# Side-chain requirements for a minibinder against an actinomycete aldo/keto reductase

The site on this aldo/keto reductase from Actinomycetes is built mostly from loops, in which aromatic and aliphatic side chains lie among arginines, glutamates and exposed backbone groups. A binder has to cover the nonpolar surfaces while supplying partners for the polar groups it takes away from water.

Target sequence: MGELEVPSMALGTMYFGTRVPVERARACLDEAFELGARLWDTANNYAFWVGGVGDESENVIGDWLAAHGSAAREQIVIATKVGARPRTPGAGLEDAWGLSRRAVREQVHECLRRLRVEAIDILYSHVDDSSVPLEETLGVMGELVDEGLVRTVAASNLTAARLAEAAATPAGHPYRALQQRFTYIEPVNRQFGLQVLLDDDVSRLCQEHGITRLGYSPLLSGAYTRSDRAYPEGYVPGDRALEALHEVARRHGLDVGQAVLAWMVSRAQSVIPVVGVSRPEQVASAWHAVGTRLTAEETARLDDARRQ

Starting minibinder, 66 residues: MTLLEKVEAAMKRHGHTKAAYLEFLLRFHLERDNNEESDLSSAEVAKLILSAFNGKYDDVIKELGL

A model of the two together, with the target as the first chain:
Amino acid sequence: MGELEVPSMALGTMYFGTRVPVERARACLDEAFELGARLWDTANNYAFWVGGVGDESENVIGDWLAAHGSAAREQIVIATKVGARPRTPGAGLEDAWGLSRRAVREQVHECLRRLRVEAIDILYSHVDDSSVPLEETLGVMGELVDEGLVRTVAASNLTAARLAEAAATPAGHPYRALQQRFTYIEPVNRQFGLQVLLDDDVSRLCQEHGITRLGYSPLLSGAYTRSDRAYPEGYVPGDRALEALHEVARRHGLDVGQAVLAWMVSRAQSVIPVVGVSRPEQVASAWHAVGTRLTAEETARLDDARRQ
Amino acid sequence: MTLLEKVEAAMKRHGHTKAAYLEFLLRFHLERDNNEESDLSSAEVAKLILSAFNGKYDDVIKELGL
């Protein structure tokens, strides 16, 4: 990811300090650190929409870092996101801070304070802000790199057209990573609001420009593994797609969700899963899965079958 | 029409913005994709989300029978 080395999994922390109680969230961070799963993914708005104010995930991580000291901090890649935080408590995203130069600077300084770090390893633009020229957003993110406050500049939820525009924008510090919605089953309806799929056009542009791909929502709330859990709206898995996934899972002693993660990291156009967790055993389960290497034949089979 | 298409149409009929629908849709997918402990149906999730705005979307809730 540029000059930054990252593990094959990002730990998703969206509900840390809200739906996941602080002590359980801390146990997840402890487990992740001990295993070597040391790419931690947060945002400055997690999780204002479920009874929080948006500070909660960053505060949990910041408290962990303060308790464990600088030697631990140096072994961890901290990724956070700006642009999608409401300006006023209780407000929605219509009045989000956005991605203007001033807004990015103010949000980043607050991220640094909550996380208790001197620098953010990866800074994402969380969702696109079409009211701000990309040159302005990339410009200010690059200034933050030059000032030593950010190490790597990244984006999330860009369409192929916007990613192409960003890649064509002269910048001293271009986007080095892109985080999009991605899982094994292709959705039938591709309209997800502010969320953008990691589709073939986006993937091609990432490969052309050396941009690392990350995929959020890889496990669809356990739909792959739990027989009592329906697939979310827009996901209608084909029989051949599921048969291929189940067979690969069985061959490697994985559950079906683990096979999705193993596929994401093993495919030629690899995608780093951003794995949301609520319990330490889920960290260990996901870490085992991303450590499992599928063969090129297996990944090619799954790549073909998922489209059917 | 799907539930999400019905919400969009109802929001339009009641004069809510496209930005309001896009935020609803974001929160809907966050709930459905990232809360494995929930037993709520899609309709119950939609109602929960629409109810979180201090009554702003009560017109949509009522129209759709949520």

All structures and outcomes here are computed, with each effect judged from a predicted interface and none measured in a laboratory. Each candidate is made from the current lead, the best design up to that point, and compared with it.

## The end of helix 2 and the adjoining loop

The first candidate carries E36P, and predicted affinity falls. In the starting design, binder loop residue E36 rests against target S221 and hydrogen-bonds to Q282, while its backbone bonds to R226 and R229. Proline removes the carboxylate and restricts the backbone, but the candidate cannot be placed reliably on the target, so the cause is uncertain.

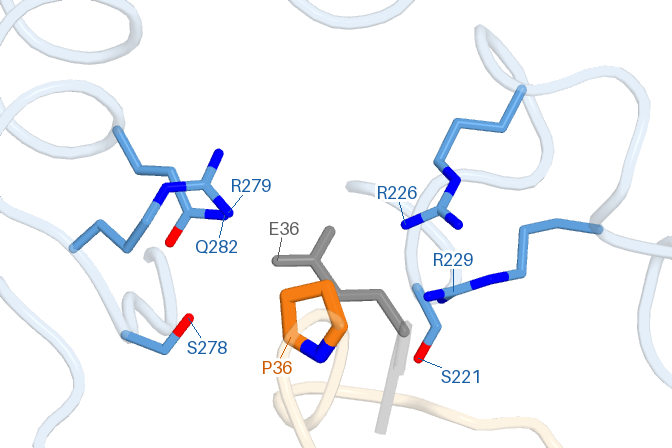
E36P is shown near target S221, R226, R229 and Q282, with the old side chain in gray, the new one in orange and target residues in blue. Only one of the repeated predictions is pictured each time, with dashes for its possible hydrogen bonds; only those that persist from model to model count as bonds in the text.

D33S has a strongly negative predicted effect. Binder D33, late in helix 2, forms a salt bridge with target R181 and backbone hydrogen bonds with S221. Serine cannot supply the charge, which may matter in this background, although no dependable complex is available to show it.

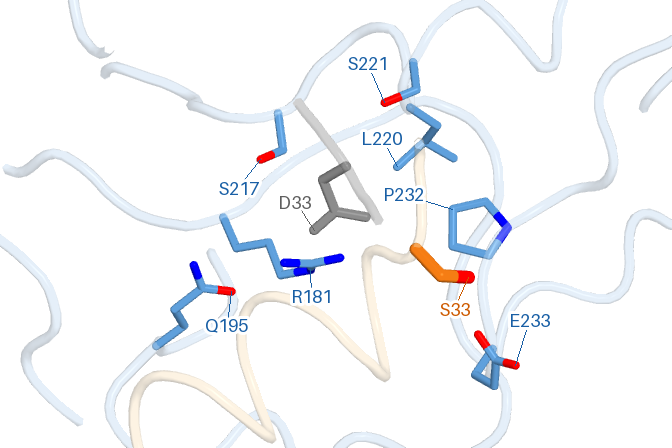
D33S is overlaid on the earlier design's pose, near target R181, L220 and S221.

The D33N candidate is expected to be a much weaker binder. Asparagine keeps roughly the shape of aspartate without its charge, and the binding mode is again unresolved. Both replacements suggest that the starting design depends on its salt bridge to target R181.

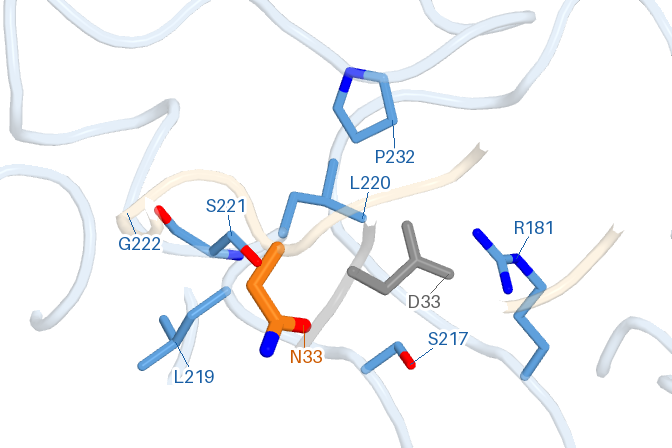
D33N is superimposed on the earlier pose, beside target R181, S221 and P232.

With D33S/E36P, predicted affinity falls sharply. The pair removes the carboxylates facing target R181 and Q282, and no convincing arrangement of the complex emerges. Neither mutation rescues the other, and the starting design remains the current lead.

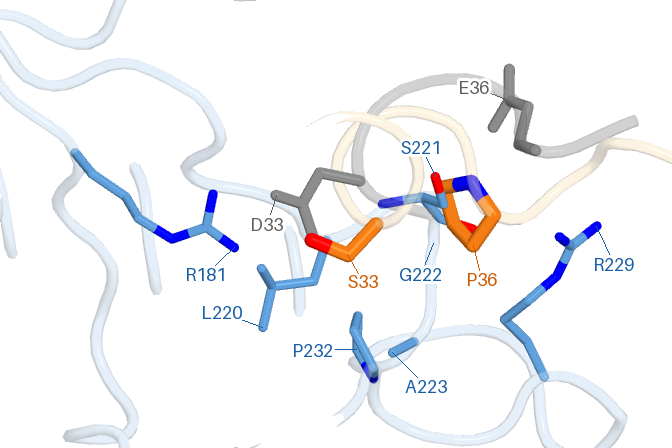
D33S/E36P is placed on the earlier pose, with target R181, S221 and R229.

R27Y/E36P raises predicted affinity and becomes the current lead. In the middle of helix 2, binder R27 lay against target W49, whereas Y27 meets both F48 and W49, plausibly a better match for this aromatic patch. Binder P36 settles against target G276, V277 and S278, and binder E31 gains a hydrogen bond to target Y15. Since E36P alone is unfavorable, it is tempting to credit the tyrosine, but R27Y is not tested alone and the gain belongs to the pair.

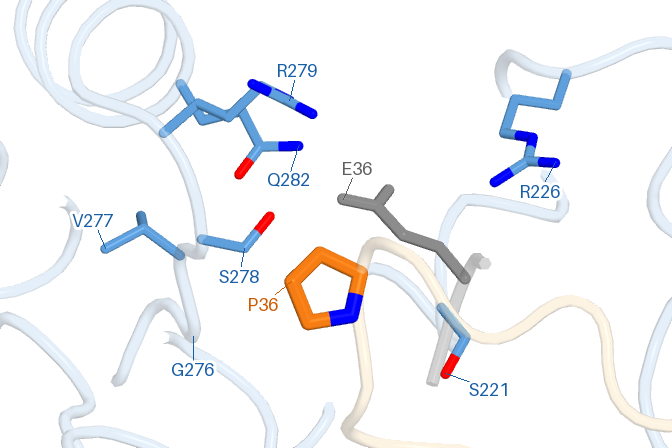
The E36P mutation of R27Y/E36P is shown with target S221, G276, V277 and S278.

## The binder's N-terminus and helix 4

The predicted effect of T2R/K56N is strongly negative. Binder T2 only grazes target E233, while K56 in helix 4 forms a salt bridge with target E94. Losing that ion pair is a possible cause, but the mutations are not separated and their new contacts cannot be assigned.

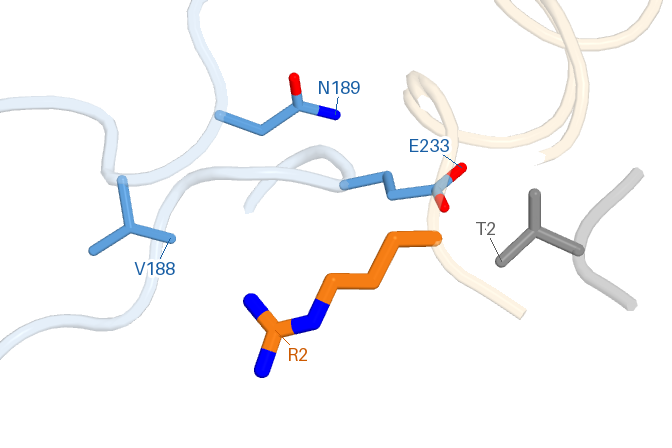
T2R, from T2R/K56N, is overlaid on the earlier pose near target V188, N189 and E233.

## Along helix 2 and the loop beyond it

D33S, now made in the R27Y/E36P background, is expected to give a stronger binder and is carried forward. Binder S33 replaces the salt bridge to target R181 with a hydrogen bond and keeps the backbone bonds to S221. Binder L4 and F28 also gain contact with target E233.

The same mutation is very damaging in the starting design. One interpretation is that, once other contacts hold the helix in place, a small neutral group satisfies R181 at a lower cost of shedding water than a carboxylate.

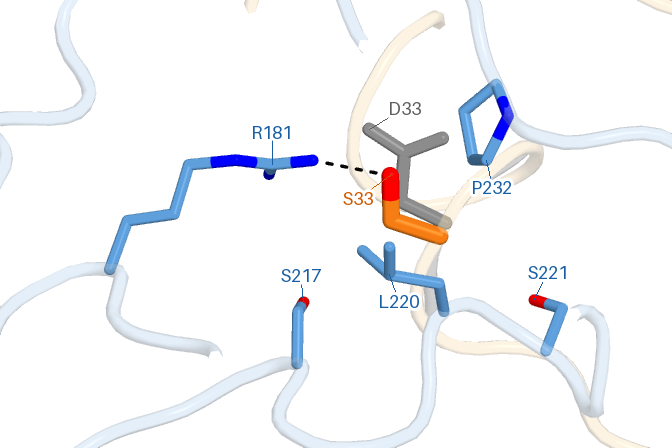
D33S is shown with target R181, S217, L220 and S221.

L40A leaves predicted affinity essentially unchanged and is not retained. Binder loop residue L40 only brushes target R19, and alanine makes no persistent contact, consistent with a position that contributes little to the interface.

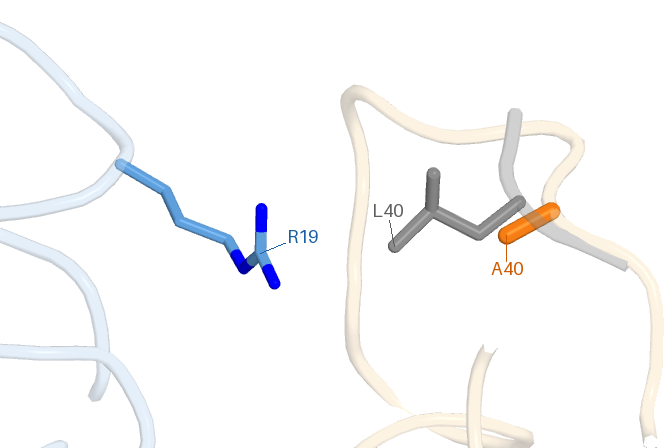
L40A is shown beside target R19.

For F28Y, the predicted effect is neutral. Binder F28 on helix 2 already lies against target E233, and tyrosine adds a hydrogen bond to it. That bond may merely replace bonds to water, and the current lead keeps phenylalanine.

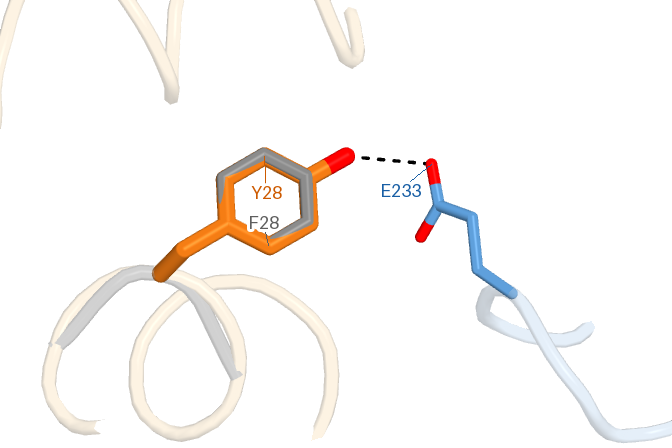
F28Y is shown next to target E233.

Predicted affinity rises with L26M, which joins the current lead. Binder L26 contacts target Q195 and bonds to it through the backbone, and methionine preserves both interactions while also reaching L194. Its longer, flexible chain probably follows this target loop more closely. Distant changes may contribute too, as the backbones of binder N35 and P36 gain hydrogen bonds to target R229 and R226, respectively.

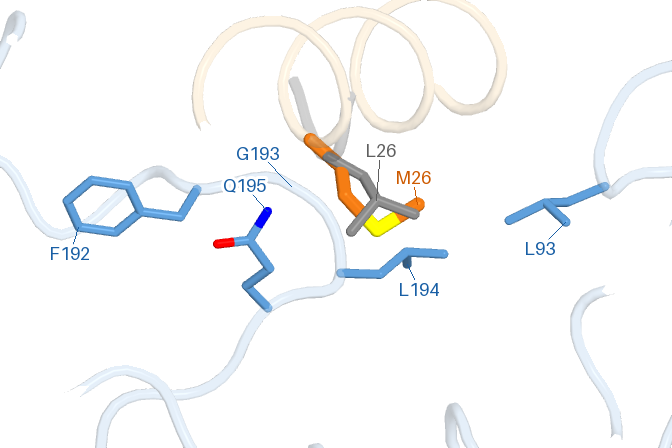
L26M is shown among target F192, G193, L194 and Q195.

## The polar end of helix 2 and its neighbors

E31N/N34R is expected to be a far weaker binder. On helix 2, N31 still hydrogen-bonds to target Y15 but lacks the salt bridge that E31 makes with target R19. Binder R34 keeps the contacts of N34 with target M14 and S221 and extends to Y216 and S217. Meanwhile, the binder's adjoining loop loses backbone bonds from N35 to target R229 and from P36 to target R226.

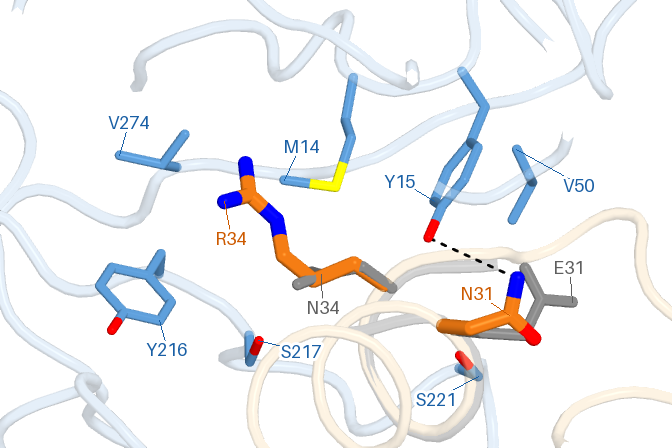
E31N/N34R is shown with target M14, Y15, Y216, S217 and S221.

N34R alone has a negative predicted effect, though a smaller one than the pair. The arginine again reaches target Y216 and S217, and the same loop bonds disappear, suggesting that its bulk is accommodated at the loop's expense. The comparison also implies that E31N adds a penalty of its own, at least alongside R34.

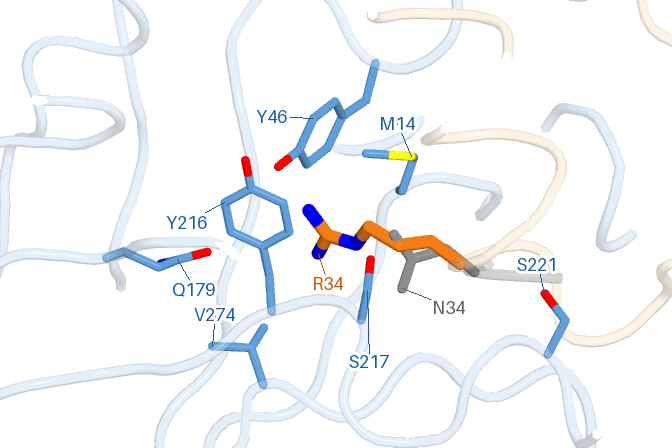
N34R is shown near target M14, Y216, S217 and S221.

With P36F, predicted affinity holds level, so proline stays. Binder F36 retains the backbone bonds to target R226 and R229, and it trades contact with Q282 for L219, G222 and G276. The neighboring binder residue E37 both gains and loses partners, so the changes may offset one another.

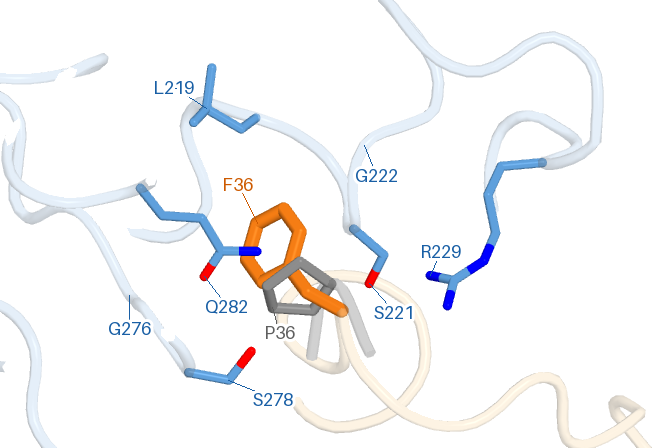
P36F is shown among target L219, S221, G222 and G276.

The S33N candidate is expected to bind about as well as the current lead and is not adopted. Binder N33 preserves the hydrogen bonds to target R181 and S221 and adds contact with P232. Asparagine, like serine, is therefore tolerated here despite its large predicted cost in the starting design.

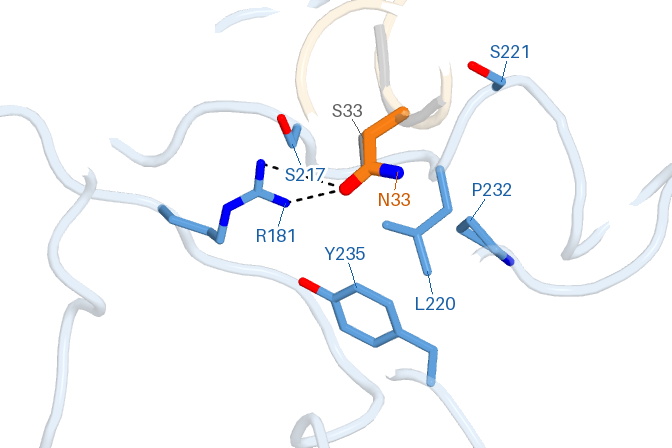
S33N is shown with target R181, L220, S221 and P232.

## Helices 2 and 3 near target R19

M26F/L48I produces no appreciable change in predicted affinity, and neither mutation is kept. Binder F26 maintains the contacts with target L194 and Q195 and adds V127. On helix 3, L48 rests against target R19 and V50, whereas I48 only skims them and W49. A gain at one position could be masking a loss at the other, or both could be neutral.

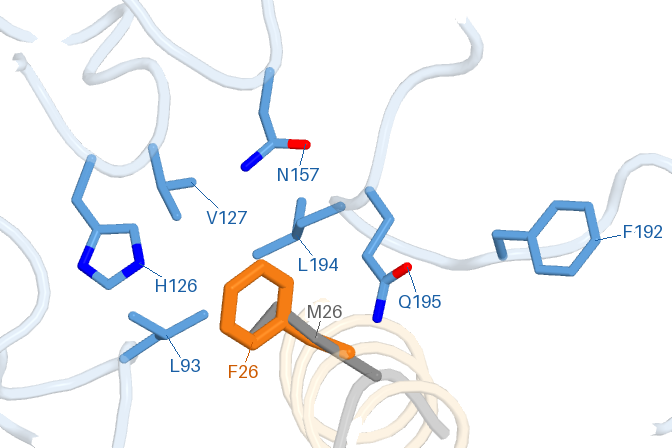
M26F, from M26F/L48I, is shown with target V127, F192, L194 and Q195.

Predicted affinity falls with E31A. Alanine gives up the hydrogen bond to target Y15 and the salt bridge to R19, leaving only glancing contact with Y15 and S221. A new salt bridge between binder D39 and target R229 does not make up the difference. Together with the E31N/N34R result, this suggests that position 31 benefits from a carboxylate able to reach both partners.

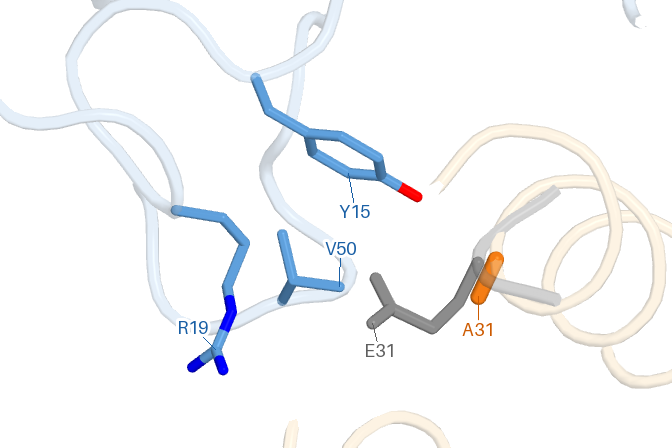
E31A is shown beside target Y15, R19 and V50.

## The interface as a whole

The best design carries L26M/R27Y/D33S/E36P. It is expected to be a much stronger binder than the starting design, and its interface is modelled with confidence.

Final sequence: MTLLEKVEAAMKRHGHTKAAYLEFLMYFHLERSNNPESDLSSAEVAKLILSAFNGKYDDVIKELGL

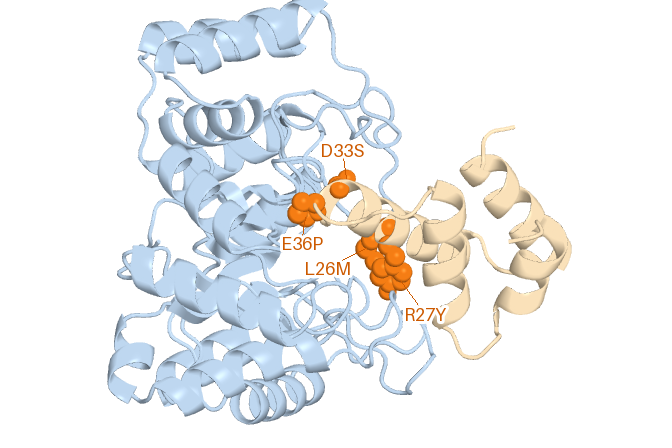
The final complex is shown with the target in pale blue, the binder in pale orange and the side chains of L26M/R27Y/D33S/E36P as orange spheres.

The predictions favor an interface carried by binder helix 2 and the loop after it. On the nonpolar side, they favor methionine at position 26 against target L194 and Q195. They also favor tyrosine at 27 against target F48 and W49, in combination with proline at 36, where phenylalanine serves about equally well. On the polar side, they favor glutamate at 31 for target Y15 and R19, a compact asparagine at 34, and a backbone positioned to bond with target S221, R226 and R229. Binder position 33 needs a partner group for target R181: aspartate in the starting background, but serine or asparagine in designs that already carry Y27 and P36.

The predictions argue against arginine at binder position 34, removing the carboxylate at 31, and the T2R/K56N pair, which gives up the lysine facing target E94. Extra contacts at binder positions 28 and 36 bring no predicted gain, and a mutation's predicted effect can reverse once the residues around it change.